Client: The target is a DUF2695 domain-containing protein from Planctomycetota: MSDPKADARAKLGLSADQFKSLRAFLDGSSFKIKPVCDHSHTRTEEWAGRMGLDMEALVDVLKSMGGACDCKVLAQVTPDKFGW

The starting nanobody, numbered sequentially, is: QVQLQESGGGLVQAGGSLRLSCAASGRTSSIILMGWFRQAPGTEREFVAAIMTLRGTTYYADSVKGRFTISIDKAKNTVYLQMNSLKPEDTAVYYCAALLILPSAPLEVYWGQGTQVTVSS

Predicted complex (target, then binder):
Amino acid sequence: MSDPKADARAKLGLSADQFKSLRAFLDGSSFKIKPVCDHSHTRTEEWAGRMGLDMEALVDVLKSMGGACDCKVLAQVTPDKFGW
Amino acid sequence: QVQLQESGGGLVQAGGSLRLSCAASGRTSSIILMGWFRQAPGTEREFVAAIMTLRGTTYYADSVKGRFTISIDKAKNTVYLQMNSLKPEDTAVYYCAALLILPSAPLEVYWGQGTQVTVSS
């Protein structure tokens, strides 16, 4: 309880490298995709499934941090929240 | 490692159709997106279309929406680009691309060798 960034990292359950990977995928820049916000977590879920992670658990955590959809994950769930 | 083999390019008259194929082999379970880019002489390689390999969500460049359709055969790790109502400005080398997600590594893009599409008026 003495380090809110360490608490946030523990809640997220991703490594720094995994988090960078998620953001790079959501960003769409690697493939020059201009993602349109569809108010869902479709891209987060695709990423989680390919990583073998619990999709529902990850989406729930991201929602709790302001990530109400894929575009809000990029805008609100930023590396500084985790000391990254 | 992933290898991508394109096929289906050729010469076609304006208004015609072609279907491109791209078969992936190697570490195909790491592929999160597959898609197509194109490059005409003197231009930058530009995005055409992509498909998410697990759930099938598609993306299209504005210039091809309504004319091109991307699809996937997951069992064969093969994506297709159906190109209808072709225009001379669609003339380019078309490259298959795959976006890989690897444990503890950044996203990587792999490219095919390219297949020529020529649309004559």
């Amino acid at each position: 309880m003495s380090d809110p960034k360490a608490d946030a990292r523990a809640k997220l359950g991703l490594s720094a490298d995994q988090f960078k990977s998620l953001r790079a995928f959501l960003d769409g820049s690697s493939f020059k995709i201009k993602p349109v916000c569809d108010h869902s977590h479709t891209r987060t879920e695709e990423w989680a499934g390919r990583m073998g992670l619990d999709m529902e658990a990850l989406v729930d955590v991201l929602k709790s941090m302001g990530g109400a959809c894929d575009c809000k994950v990029l805008a609100q769930v930023t590396p500084d929240k985790f000391g990254w | 490692q992933v290898q991508l083999q394109e096929s289906g390019g050729g010469l076609v008259q304006a208004g015609g159709s072609l279907r491109l194929s791209c078969a992936a082999s190697g570490r195909t379970s790491s592929i999160i997106l597959m898609g197509w880019f194109r490059q005409a002489p003197g231009t930058e390689r530009e995005f055409v279309a992509a498909i998410m390999t697990l759930r099938g969500t598609t993306y299209y460049a504005d210039s091809v929406k309504g004319r091109f359709t991307i699809s996937i055969d997951k069992a064969k790790n093969t994506v297709y680009l159906q190109m209808n109502s072709l225009k001379p400005e669609d003339t380019a080398v078309y490259y298959c691309a795959a976006l890989l997600i690897l444990p503890s590594a950044p996203l990587e893009v792999y490219w095919g060798q390219g297949t020529q599409v020529t649309v004559s008026s």

Consultant: Every structure and binding effect here is computed, with no experimental measurement behind it.

Client: Binder R55 in CDR2 salt-bridges target E45, and I101 in CDR3 touches target W47, R50 and M51. Would you expect R55K+I101L to loosen the hold?

Consultant: No, the predicted hold tightens, and this mutant becomes the baseline. Both positions keep their partners, and binder L99 gains target S30. Charge and hydrophobicity are preserved, so fit may improve, but neither replacement earns individual credit.

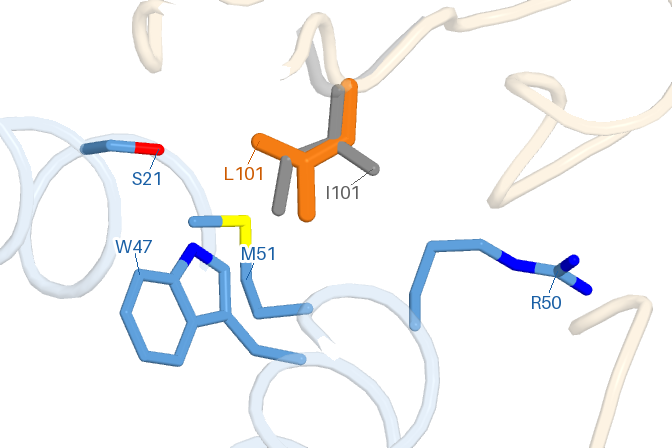
I101L, old side chain gray and new orange, with target W47, R50 and M51 in blue. In every panel, a dashed line is a polar contact in that particular model; a bond that most other predictions lack is treated as absent in the text.

Client: Binder L54 touches target G49 and hydrogen-bonds to E46 through backbone. What's the verdict on L54F?

Consultant: Unfavorable, with weaker predicted binding. The bond survives, but the ring leaves G49 for target E46 and M55, while binder I32 loses target W47. Leucine probably fits better against the helix.

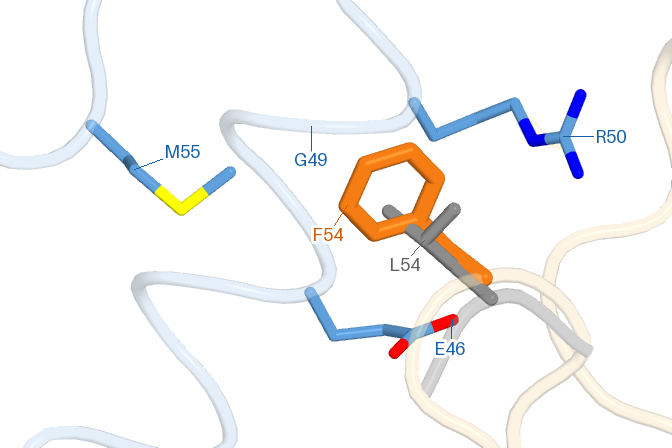
L54F with target E46, G49 and M55.

Client: Binder S29 makes a backbone hydrogen bond with target R50, and L107 covers target A24 and F25. Would S29G+L107I lose grip?

Consultant: Yes, the modelled grip loosens greatly. Glycine scarcely reaches R50, and isoleucine keeps only A24. A more flexible CDR1 and a differently branched CDR3 side chain could both contribute.

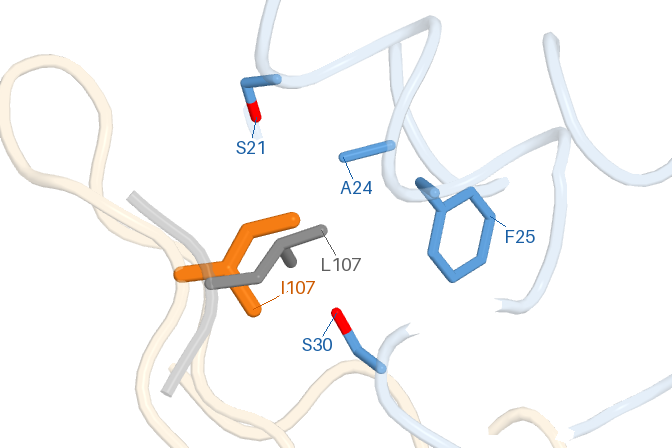
L107I with target A24 and F25.

Client: Would L107G alone, removing that side chain from target A24 and F25, bind better or worse?

Consultant: Worse than the baseline, by prediction. Glycine only grazes target S30, and binder L33 and F37 lose target F25 and K32, respectively. Leucine's hydrophobic bulk apparently helps seat the binder.

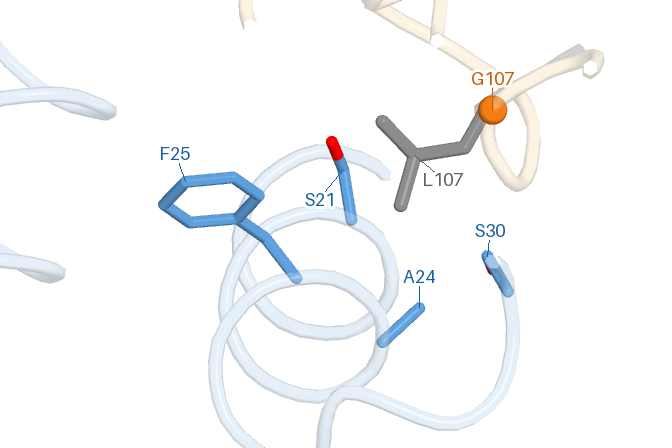
L107G with target A24, F25 and S30.

Client: Binder L101 rests on target W47, R50 and M51. Does L101V undermine the baseline?

Consultant: No, it keeps pace in the predictions, so leucine stays. The shorter valine gives up W47 but holds R50 and M51, suggesting that reaching W47 from here is optional.

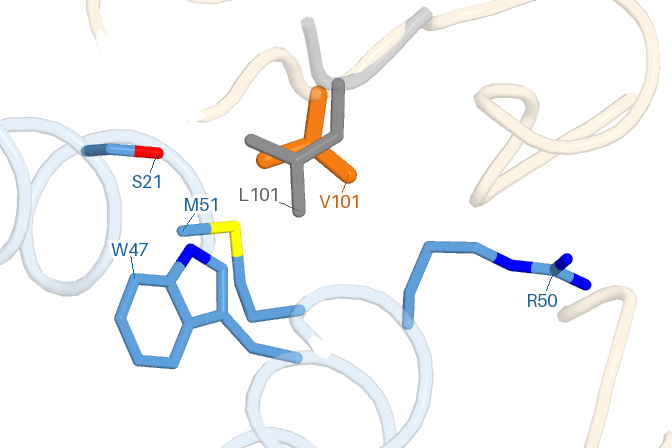
L101V with target W47, R50 and M51.

Client: Binder I32 in CDR1 meets target F25, E46, W47 and R50, while M52 in CDR2 touches E46. Is complex formation favored by I32L+M52L?

Consultant: It is favored computationally, and both replacements enter the baseline. The leucines keep the same partners, and binder A105 gains target Q18. Better shape matching is plausible, though their contributions can't be separated.

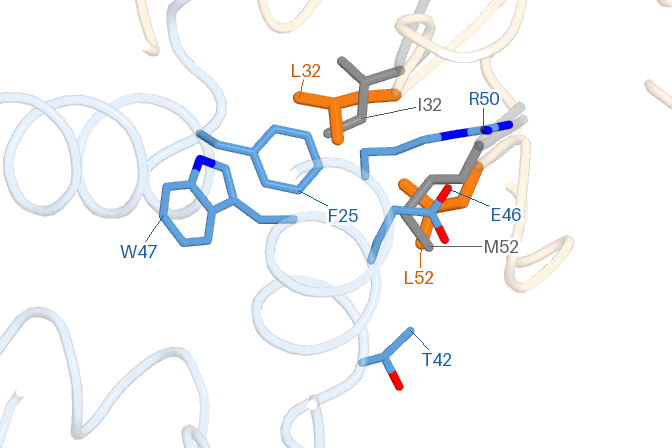
I32L+M52L with target F25, E46, W47 and R50.

Client: With binder L32 in that four-residue site and L52 on target E46, would you expect L32Y+L52T to loosen the hold?

Consultant: Yes, the predicted hold loosens sharply. Tyrosine keeps only target F25 and R50, and threonine has no lasting contact. The ring may be too large and threonine too short.

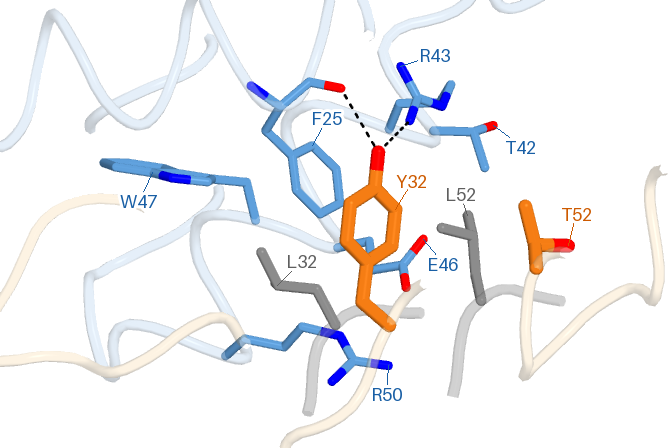
L32Y+L52T with target F25, E46, W47 and R50.

Client: Binder I31 has a backbone hydrogen bond to target R50, and G35 grazes target F31. What's the verdict on I31V+G35F?

Consultant: Unfavorable, as computed binding weakens. Valine retains the bond. The new phenylalanine reaches F31, but binder F37 and A50 lose it, so the ring may crowd an already well-formed pocket.

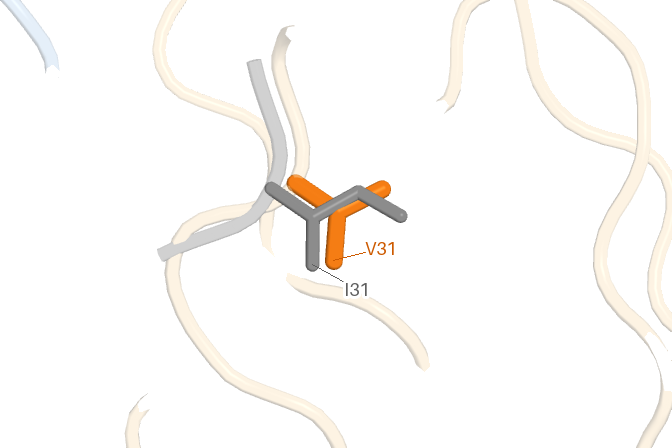
I31V, with no target residue near enough to draw.

Client: Binder A97 touches target F31, which A98 only brushes. Would A97L+A98Y lose grip?

Consultant: No, the expected grip stays about the same, and the baseline stands. Leucine keeps F31, while tyrosine finds no stable partner. Gains and losses elsewhere may cancel.

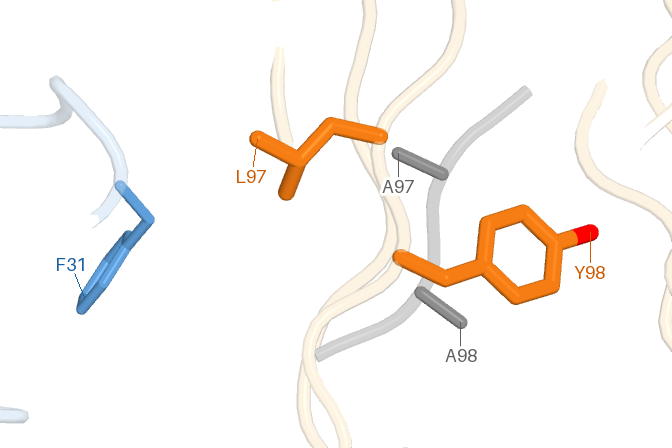
A97L+A98Y with target F31.

Client: Would S29W+A98F, changing the binder's backbone link to target R50 and its faint contact with F31, bind better or worse?

Consultant: Neither, the prediction is about level, so neither replacement is kept. Tryptophan has no consistent contact, and phenylalanine still only skims F31. Binder S30 picks up R50, perhaps compensating for the lost bond.

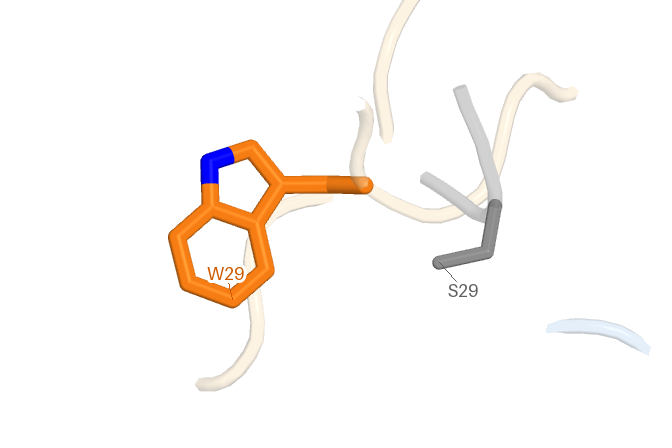
S29W, with the old binder overlaid on the new pose and no target residue near enough to draw.

Client: Binder L101 contacts target W47, R50 and M51, and L107 contacts A24 and F25. Does L101I+L107I undermine the baseline?

Consultant: Yes, predicted binding falls. I107 keeps both partners, but I101 loses R50, and binder A105 leaves target Q18 and S21. The altered branching may shift CDR3.

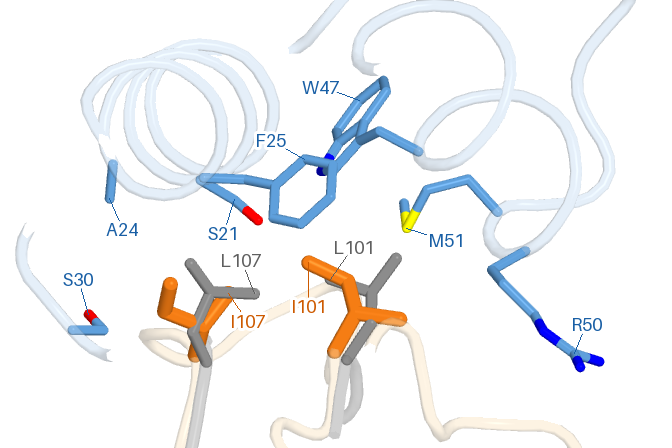
L101I+L107I with target A24, F25, W47, R50 and M51.

Client: Binder L33 touches target F25, F31 and I33, and L99 touches target F25, S30 and F31. Is complex formation favored by L33I+L99P?

Consultant: It is strongly disfavored in the model. The new isoleucine loses target I33, and proline keeps only F31. This hydrophobic patch probably needs leucine's reach, and proline may also distort the backbone.

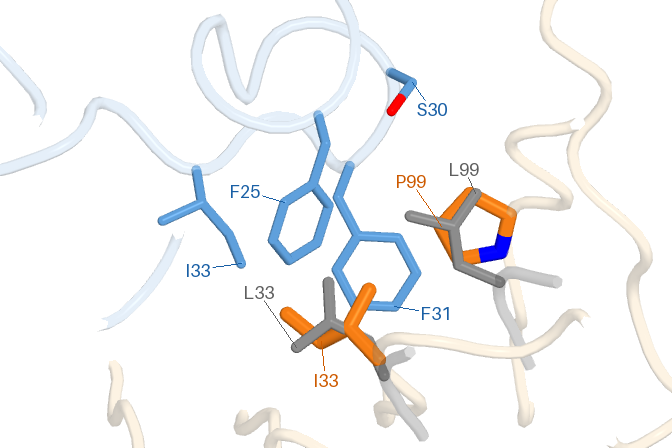
L33I+L99P with target F25, S30, F31 and I33.

Client: Binder L52 lies against target E46, and L101 against W47, R50 and M51. Would you expect L52R+L101M to loosen the hold?

Consultant: Yes, the computed hold is far looser. Methionine keeps all three partners and arginine salt-bridges E46, but binder L32 loses target E46 and W47. The new charge pair may come at the expense of neighboring packing.

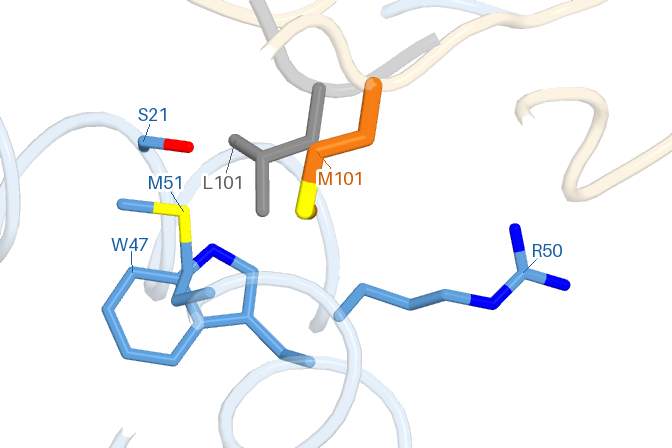
L101M with target W47, R50 and M51.

Client: What's the verdict on L52I alone, at that same contact with target E46?

Consultant: Very unfavorable for predicted binding. Isoleucine still touches E46, but binder T53 loses its backbone hydrogen bond there, L54 leaves target G49, and K55 loses packing against target E45. Branching next to the backbone probably displaces CDR2.

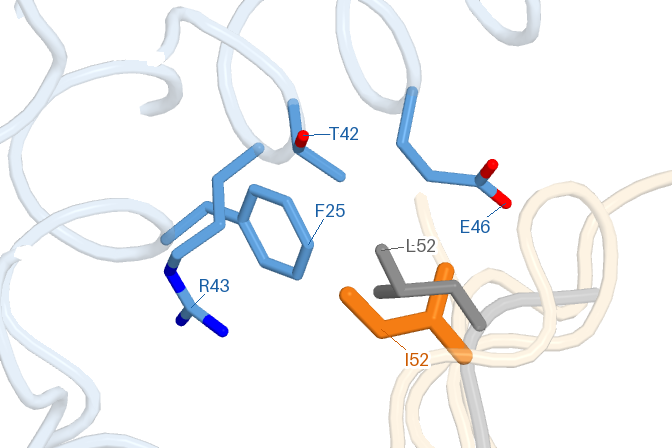
L52I with target F25, R43 and E46.

Client: Binder L101 still touches target W47, R50 and M51. Would L101V lose grip on the baseline that now carries L32 and L52?

Consultant: No, the modelled grip tightens, and valine joins the baseline. Again it keeps R50 and M51 and releases W47. The contacts don't explain the gain, but the earlier neutral result suggests that its effect depends on the surrounding residues.

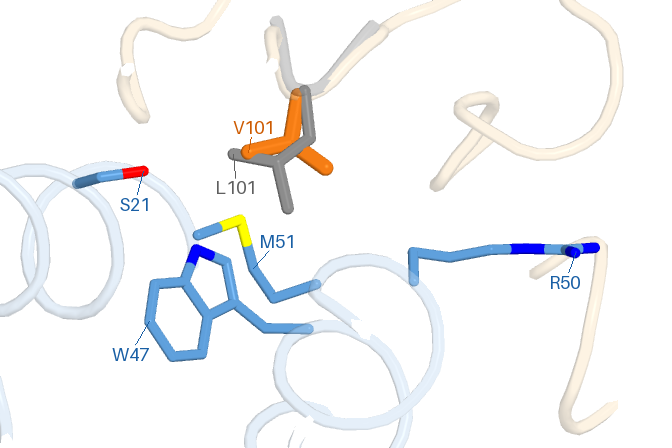
L101V with target W47, R50 and M51.

Client: Binder L52 and L54 both touch target E46, and L54 adds a backbone bond there and contact with G49. Would L52R+L54H bind better or worse?

Consultant: Much worse, by prediction. Arginine salt-bridges E46, but histidine loses G49 and the backbone bond, and binder T53 loses its hydrogen bonds to E46. One salt bridge seems a poor substitute for that network.

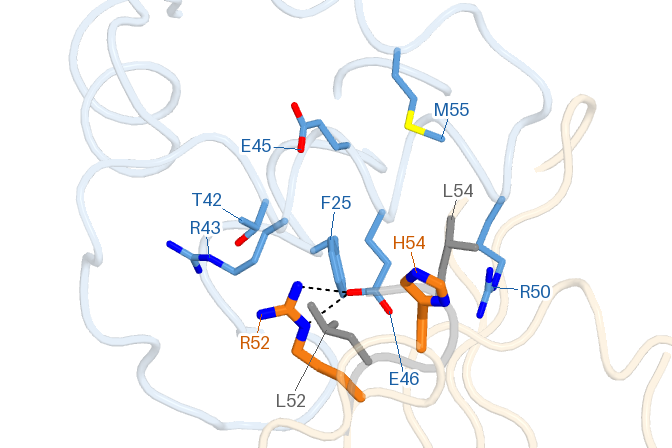
L52R+L54H with target E45, E46 and R50.

Client: Binder L52 contacts target E46, while K55 touches T42, salt-bridges E45 and makes a backbone bond with E46. Does L52F+K55R undermine the baseline?

Consultant: Yes, expected binding drops steeply. Phenylalanine adds target F25 and R43, and arginine keeps both polar links but loses T42. Binder T53 again loses its bonds to E46, suggesting that the ring pushes CDR2 out of position.

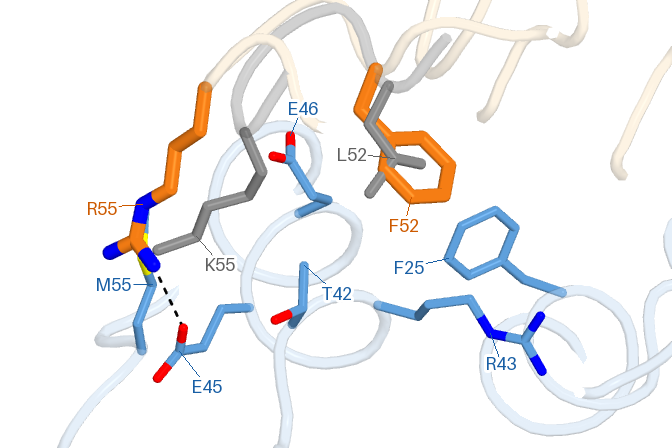
L52F+K55R with target F25, T42, R43, E45 and E46.

Client: Which design comes out best overall?

Consultant: The one carrying I32L+M52L+R55K+I101V, predicted to bind far better than the start, with a confidently modelled interface: QVQLQESGGGLVQAGGSLRLSCAASGRTSSILLMGWFRQAPGTEREFVAAILTLKGTTYYADSVKGRFTISIDKAKNTVYLQMNSLKPEDTAVYYCAALLVLPSAPLEVYWGQGTQVTVSS

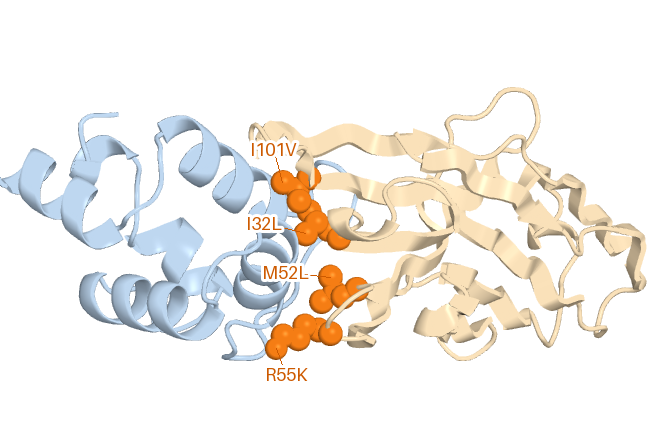
The final complex, target pale blue and binder pale orange, with side chains that differ from the start as orange spheres.

Client: What does this target want from a binder?

Consultant: The predictions favor hydrophobic cover over target F25 and the loop around F31. Binder L32, L33, L99 and L107 meet F25, while L33, F37, A50, A97, L99 and V109 surround F31. A small hydrophobic valine at binder 101 suits target R50 and M51.

Along the helix carrying target E45 and E46, they favor leucines at binder 52 and 54, T53 hydrogen-bonding to E46, and a positive side chain at 55 to pair with E45, lysine in the best design.

Avoid isoleucine at binder 52, phenylalanine at 54 and glycine at 107, each predicted to weaken binding on its own. Rings at 32, 35 or 52, arginine or threonine at 52, proline at 99 and isoleucine at 107 are also suspect, though seen only in pairs. Modest changes of shape that preserve the hydrogen bonds to target E46 fare better than added bulk or an extra salt bridge.